The target was Stage 0 sporulation protein A homolog from bacteria, possibly a single domain of it.

Target sequence: MKTILIAEDDADLRMELKTLLEGEGYLVKEVDTYENTLERLLGTEADLLLLDINLPGLNGEELLRRFRREKQTPVIMLTSRTAEADEVLSMSYGADDYITKPYHPAILLLRIAAVFRRMNPANQNLFWGDLSVHPAKGVLTKGKQEVVLTKNEMIIFETLLSKAGQIVSRDELMTALWDNEKYVNDNALTVNISRLRSKLADLGCDGTIETRKKQGYILWNSEDI

Starting minibinder sequence: SLTPAEDARLLRYYVAEFLQEFGWLKEAYEAGDREDFRETRDILREFMRALEGELPEFNRRNQRYLRRLMREGRRYIREHSQ

Co-folded model of the target and the binder:
Amino acid sequence: MKTILIAEDDADLRMELKTLLEGEGYLVKEVDTYENTLERLLGTEADLLLLDINLPGLNGEELLRRFRREKQTPVIMLTSRTAEADEVLSMSYGADDYITKPYHPAILLLRIAAVFRRMNPANQNLFWGDLSVHPAKGVLTKGKQEVVLTKNEMIIFETLLSKAGQIVSRDELMTALWDNEKYVNDNALTVNISRLRSKLADLGCDGTIETRKKQGYILWNSEDI
Amino acid sequence: SLTPAEDARLLRYYVAEFLQEFGWLKEAYEAGDREDFRETRDILREFMRALEGELPEFNRRNQRYLRRLMREGRRYIREHSQ
Repeated sequence: MKTILIAEDDADLRMELKTLLEGEGYLVKEVDTYENTLERLLGTEADLLLLDINLPGLNGEELLRRFRREKQTPVIMLTSRTAEADEVLSMSYGADDYITKPYHPAILLLRIAAVFRRMNPANQNLFWGDLSVHPAKGVLTKGKQEVVLTKNEMIIFETLLSKAGQIVSRDELMTALWDNEKYVNDNALTVNISRLRSKLADLGCDGTIETRKKQGYILWNSEDI
Repeated sequence: SLTPAEDARLLRYYVAEFLQEFGWLKEAYEAGDREDFRETRDILREFMRALEGELPEFNRRNQRYLRRLMREGRRYIREHSQ
């Protein structure tokens, strides 16, 4: 169940939003005071924030800018102007979308759903130079070429990539494999590294993983090759 | 199944990794570093055990070559584990 936090000073609009969102199965939290608003927003857990751009005595865009220094919670701005809704200002401060007032209930719900879909971690791709890493599909791509990785090979590559340019110990790699699969075939790390190297070579990326005696393995940064 | 080129490439990486670990094992023995020898030996044993399970993916010639390498590694470990 997703929680939506509302920062809106208009009590009628706030109740309207709450009724709509609760009817769709969301938990709704409200900020009904604007003293210490940033502190209250930071102190309240939510999956998405609906933030009015015009709060009494407070610039909602500046509030968003300050909020973004601490949290990456998805934010949809509520605005009364179309020009403000199109403006670089809201998006440059880190808003994920905006909605003009008065809003159509169906459009609001569609935009909320779209934001939640974009923030799903399983759909995010990773990159190493011009190599694209697709964890959900289990593939690596470079240009038009594609290779399929096993689950273990992908876990190893992601773990190395998260610390590119740094040594990743054998224990770290074994821990990552263990946490993601109860039956890691016995003692497969060295075999999986060799298989991963062979598949990287198929993409023209050989020589990218180095064995560091007793320490572990390192994936060099793409610019260091 | 693997193409002949893919078979040869995978073999190359397995052989390179084996020879690297085996070389480090020999270096540890010659240096008299018993802890390094034990740790490197355990890694090489782990690799040989896993590699045994991967042999069916190769043609028979390459299987025989890998088996010969592993026999040499096992013999060395047996002879120098004192």

All structures and binding effects here were computed rather than measured, and they may be mistaken.

The first candidate combined Y14->R in binder helix 1 with F47->Q in helix 2. Y14 had rested against target V191 and S194 and hydrogen-bonded to R195, while F47 had covered target T190 and V191. The candidate was predicted to bind more weakly, and the parent sequence stayed. It could not be placed reliably on the target. Both changes took an aromatic ring away from V191, probably removing nonpolar contact, though their effects could not be separated.

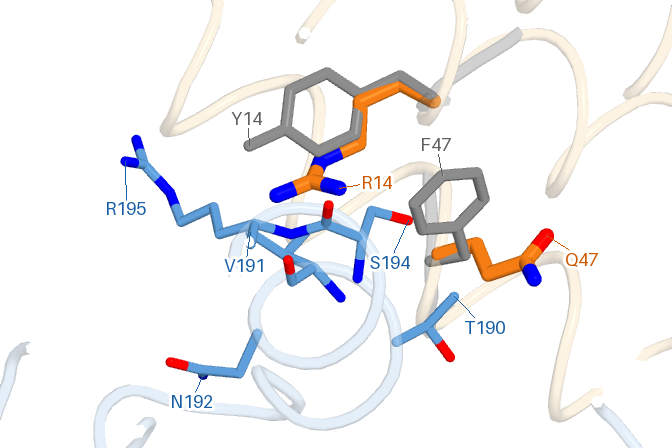
Y14->R and F47->Q overlaid on the parent's pose near target T190, V191, S194 and R195, with old side chains gray, new ones orange and target residues blue. Throughout, dashed lines are the polar contacts of just the one model drawn; some don't hold up in repeat predictions, and the text doesn't count them.

T40->I changed a helix 2 residue that had made no consistent contact with the target. Predicted binding improved, and this became the parent sequence. I40 lay against target K214, whose long hydrocarbon stem plausibly suited isoleucine better than threonine. Elsewhere, binder R9 gained hydrogen bonds to target S198, and binder D36 lost its salt bridge to K213.

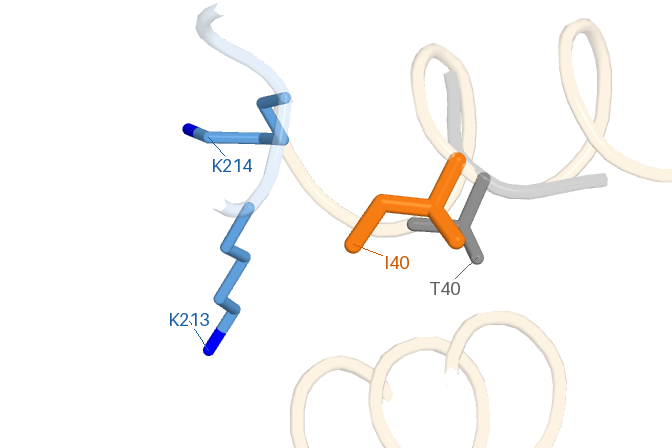
T40->I beside target K213 and K214.

Y14->D replaced the ring lying on target V191 and S194. The candidate came out behind in the prediction and was dropped. Its binding position was uncertain. Although target R195 was nearby, a short, charged aspartate was probably a poor cover for the valine.

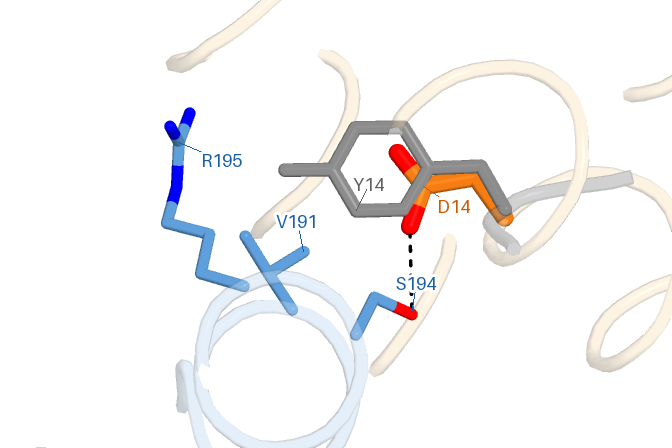
Y14->D with target V191, S194 and R195.

The next candidate carried R9->Y, Q20->S, W24->R and A50->W. R9 had hydrogen-bonded to target S198 and formed a salt bridge with D202, and Q20 had grazed target T211. W24 had lain against target T211 and K213, and A50 against A188. Predicted binding was greatly reduced, so none was kept. No dependable complex emerged. Arginine near target K213 may have been repelled, or tryptophan may have crowded position 50, but no single change could be blamed.

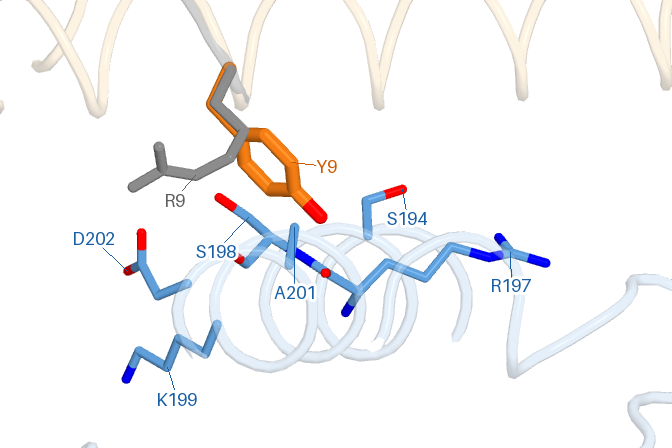
R9->Y overlaid on the parent's pose near target S198, A201 and D202.

D36->E and E46->A were made together in helix 2. D36 had formed a salt bridge with target K214, and E46 had only brushed target R170. The pair was predicted to bind more weakly and was set aside. E36 retained the salt bridge, A46 met target N187, and binder A50 reached V191, so the contacts did not explain the loss.

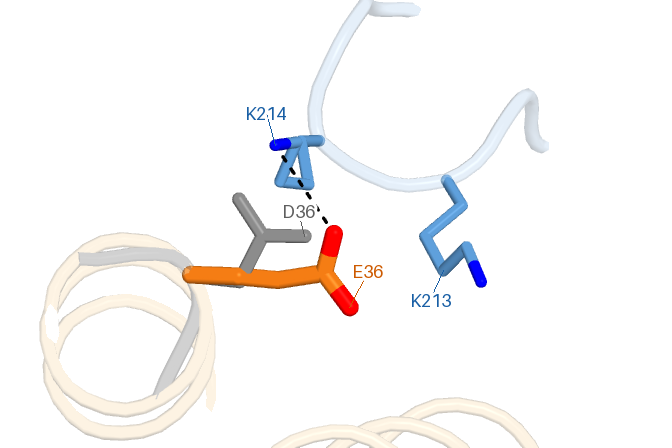
D36->E near target K213 and K214, with the parent overlaid on the candidate's pose.

R12->K altered a helix 1 residue in marginal contact with target D206. Predicted binding was essentially unchanged, and the parent sequence remained. K12 formed a salt bridge with D206, while binder R9 lost a hydrogen bond to target S198. These may have offset each other, or an exposed charge pair may have been worth little.

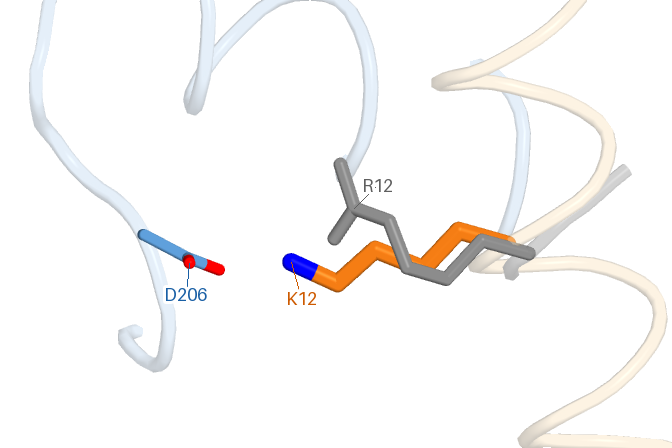
R12->K and target D206.

Y13->T was paired with E39->K. Y13 had stretched across target S194, R197, S198 and A201 and hydrogen-bonded to D206, and E39 had formed a salt bridge with target K214. This candidate came out behind in the prediction and was not kept. It had no well-defined position on the target. The charge reversal probably set lysine against lysine, and the branched threonine may also have suited helix 1 poorly.

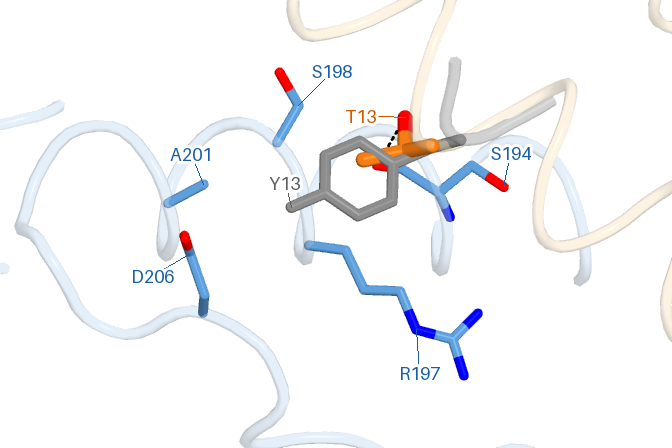
Y13->T with target S194, R197, S198, A201 and D206.

Y14->V, W24->R, I40->A and A50->G came next. In the parent, Y14 had contacted target V191 and S194, W24 had contacted T211 and K213, I40 had met K214, and A50 had met A188. The candidate was predicted to bind far more weakly and was discarded. Its placement was unreliable. Stripping nonpolar surface from several parts of the interface at once was the likely cause, with each change's share unknown.

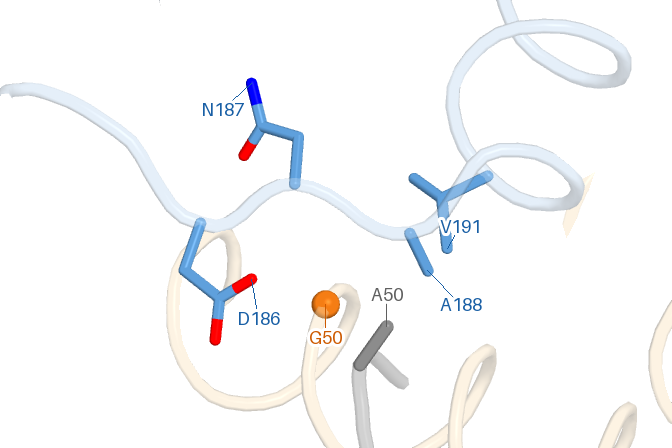
A50->G near target D186, N187, A188 and V191.

R9->M and E21->Q both removed a charge from helix 1. R9 had bonded to target S198 and D202, whereas E21 had just reached target T211. The prediction put the candidate about level with the parent sequence, which was retained. M9 leaned on S198 without the hydrogen bonds or salt bridge, and Q21 still only grazed T211. The polar contacts of R9 therefore seemed dispensable in this combination.

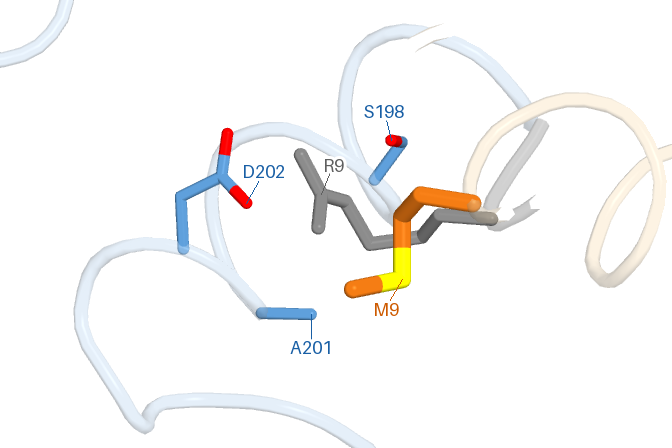
R9->M with target S198, A201 and D202.

Another candidate joined Y14->F to E46->N. Y14 had sat on target V191 and S194, and E46 had been at the edge of target R170. It was predicted to bind more tightly and became the parent sequence. F14 kept the ring's contacts, N46 settled against target N187, and binder A50 gained contact with V191. The tyrosine hydroxyl was apparently unnecessary, and a neutral residue may have sat better near the acidic target D186, but either change could have supplied the gain.

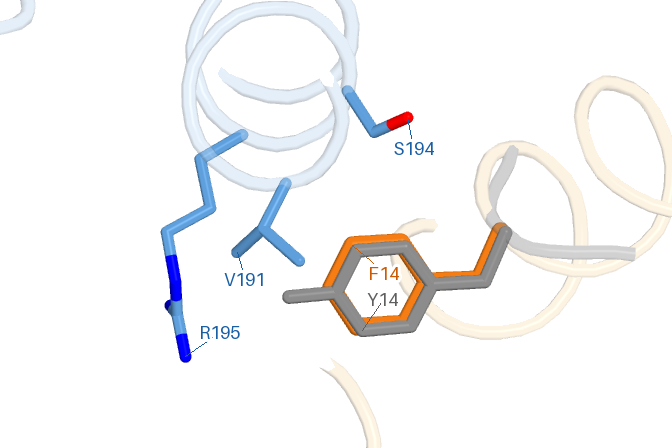
Y14->F with target V191, S194 and R195.

Q20->L, I40->T, N46->S and R49->N were tried as a group. Q20 had lightly touched target T211, I40 had rested on K214, N46 had rested on N187, and R49 had skimmed N187. Predicted binding was reduced, and the group was dropped. L20 made firmer contact with T211, S46 touched target D186 and hydrogen-bonded to N187, and N49 remained peripheral. T40, however, scarcely reached target K213 and K214. Undoing the previously favorable isoleucine probably outweighed the added contacts.

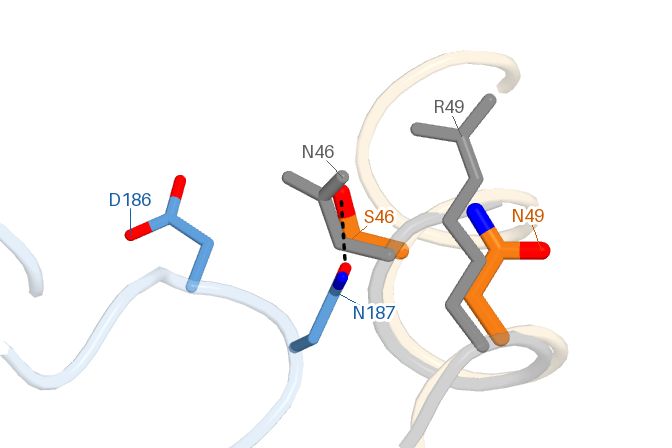
N46->S and R49->N beside target D186 and N187.

L10->M and D36->Q changed a residue in each of helices 1 and 2. L10 had lain along target R195, and D36 had formed a salt bridge with target K214. The candidate fell far behind in the prediction, leaving the parent sequence in place. No trustworthy binding position was found. Glutamine could not supply the charge that paired with K214, and the more flexible methionine may have fitted less well than leucine.

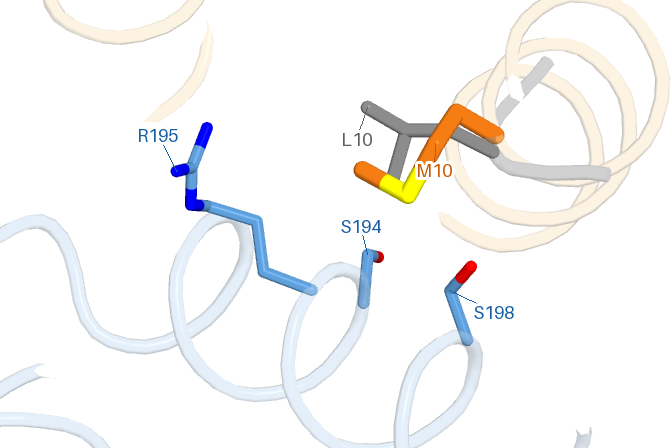
L10->M with target S194, R195 and S198.

R49->N was then tested alone, at a helix 2 position that had only skimmed target N187. Predicted binding was about the same, and the change was not adopted. N49 made no lasting contact with the target, suggesting that this position contributed little.

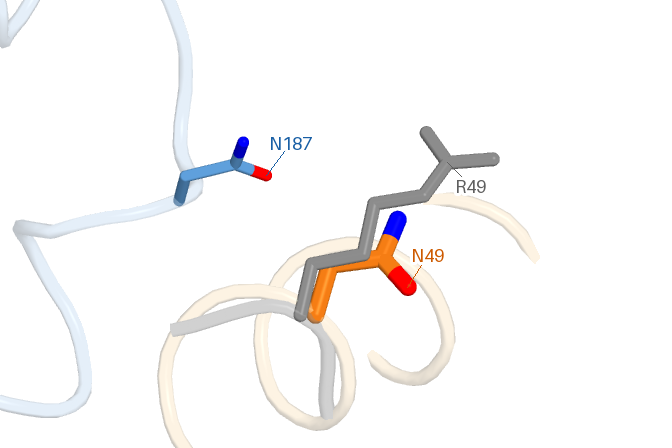
R49->N and target N187.

A50->G removed a helix 2 methyl group that had pressed against target N187 and V191. The candidate was predicted to bind more tightly and took over as the parent sequence. G50 touched those residues only lightly, while binder R49 came into closer contact with N187. Glycine usually destabilizes a helix, but here the extra room may have let helix 2 sit better. Its earlier appearance in a much weaker candidate had thus been a poor guide to its own effect.

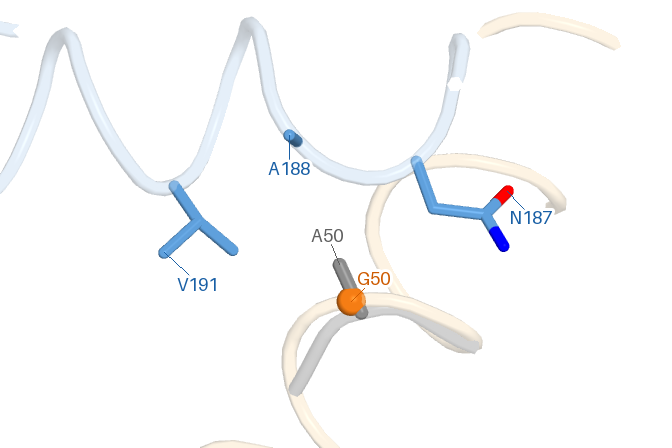
A50->G with target N187, A188 and V191.

The following candidate held E6->Q, Y13->A, M48->A and R49->N. E6 and M48 had lacked consistent target contacts. Y13 had covered target R197, S198 and A201 and hydrogen-bonded to D206, and R49 had leaned on target N187. Predicted binding improved, and all four changes entered the parent sequence. Q6 grazed target S198 and D202, A13 fitted against S194 and S198, A48 stayed clear of the target, and N49 brushed N187. Binder L10 took over from R9 in contacting S198, and F14 reached target R195. A small, helix-favoring alanine may have let helix 1 settle closer, and Q6 removed a negative charge near D202, but neither was tested alone.

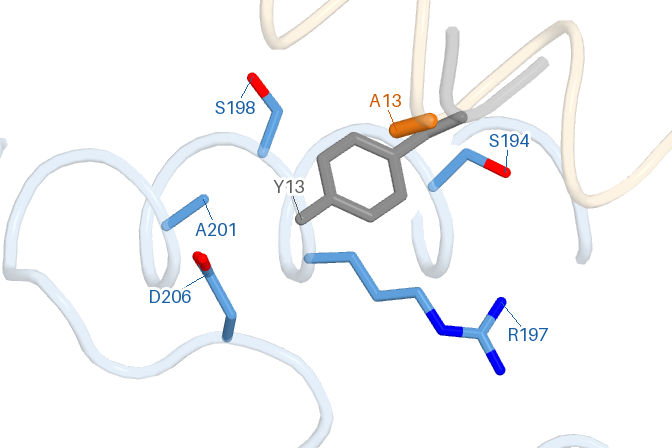
Y13->A with target S194, R197, S198, A201 and D206.

R34->M changed a helix 2 residue with no regular target contact. Predicted binding was effectively unchanged, so the parent sequence stood. M34 was likewise outside the interface, which probably explained the lack of effect.

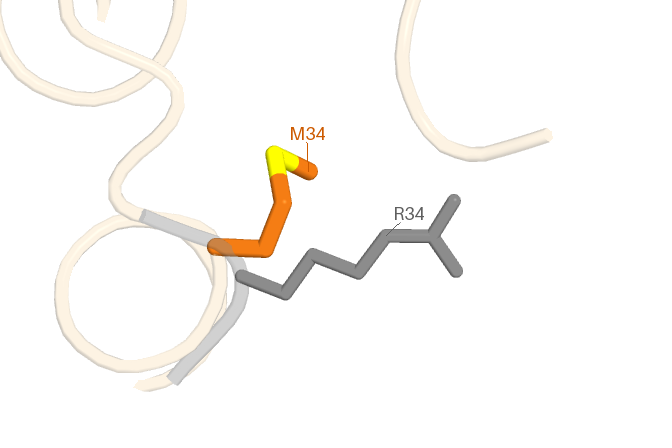
R34->M, with no target residue close enough to be drawn.

D7->E and E21->Q were combined in helix 1, where D7 had made no sustained contact and E21 had grazed target T211. The candidate came out ahead in the prediction and became the parent sequence. E7 still made no steady contact and Q21 still grazed T211, but binder W24 now also met target R212. The contacts gave no clear explanation, although glutamate generally favors a helix more than aspartate does.

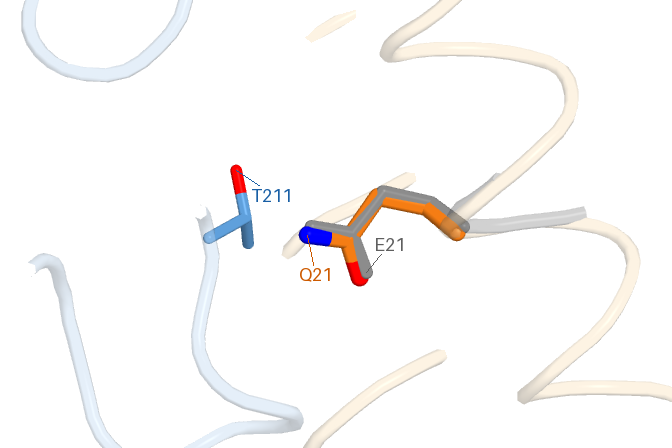
E21->Q and target T211.

That candidate was the best overall, with a confidently modelled interface and much tighter predicted binding than the start. It carried E6->Q, D7->E, Y13->A, Y14->F, E21->Q, T40->I, E46->N, M48->A, R49->N and A50->G.

Final sequence: SLTPAQEARLLRAFVAEFLQQFGWLKEAYEAGDREDFREIRDILRNFANGLEGELPEFNRRNQRYLRRLMREGRRYIREHSQ

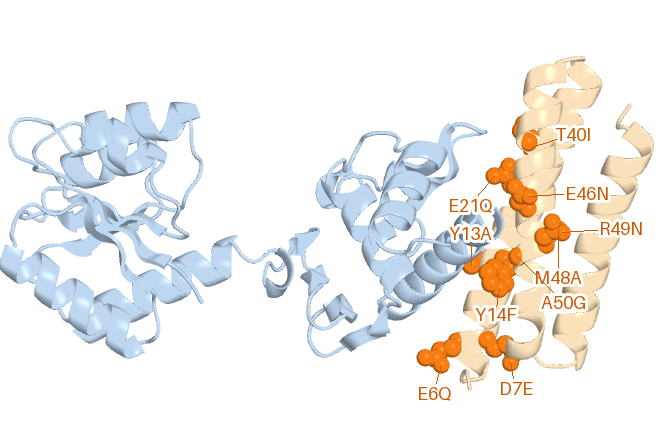
The whole final complex, with the target pale blue, the binder pale orange and side chains that differed from the start as orange spheres.

The predictions favored a binder that covered the target's helical surface from T190 to S198 with nonpolar side chains: an aromatic ring at binder position 14, together with F47 and L10. A second nonpolar group, binder W24, I40 and I43, lay against the target's T211 to K214 stretch, and isoleucine outperformed threonine at 40. Acidic binder residues met the target's basic ones, with D36 and E39 at K214, E17 at R197, and E54 and E57 at R195, although E17, E54 and E57 were never varied.

Small or neutral residues were favored where the helices approached the target: glycine at binder position 50 and, as parts of combined changes, alanine at 13 and asparagine at 46. Binder positions 9, 12, 34 and 49 appeared tolerant. The predictions argued against a charge at binder position 14 and, less directly because other changes came along, against replacing W24 with arginine or losing the acids facing target K214.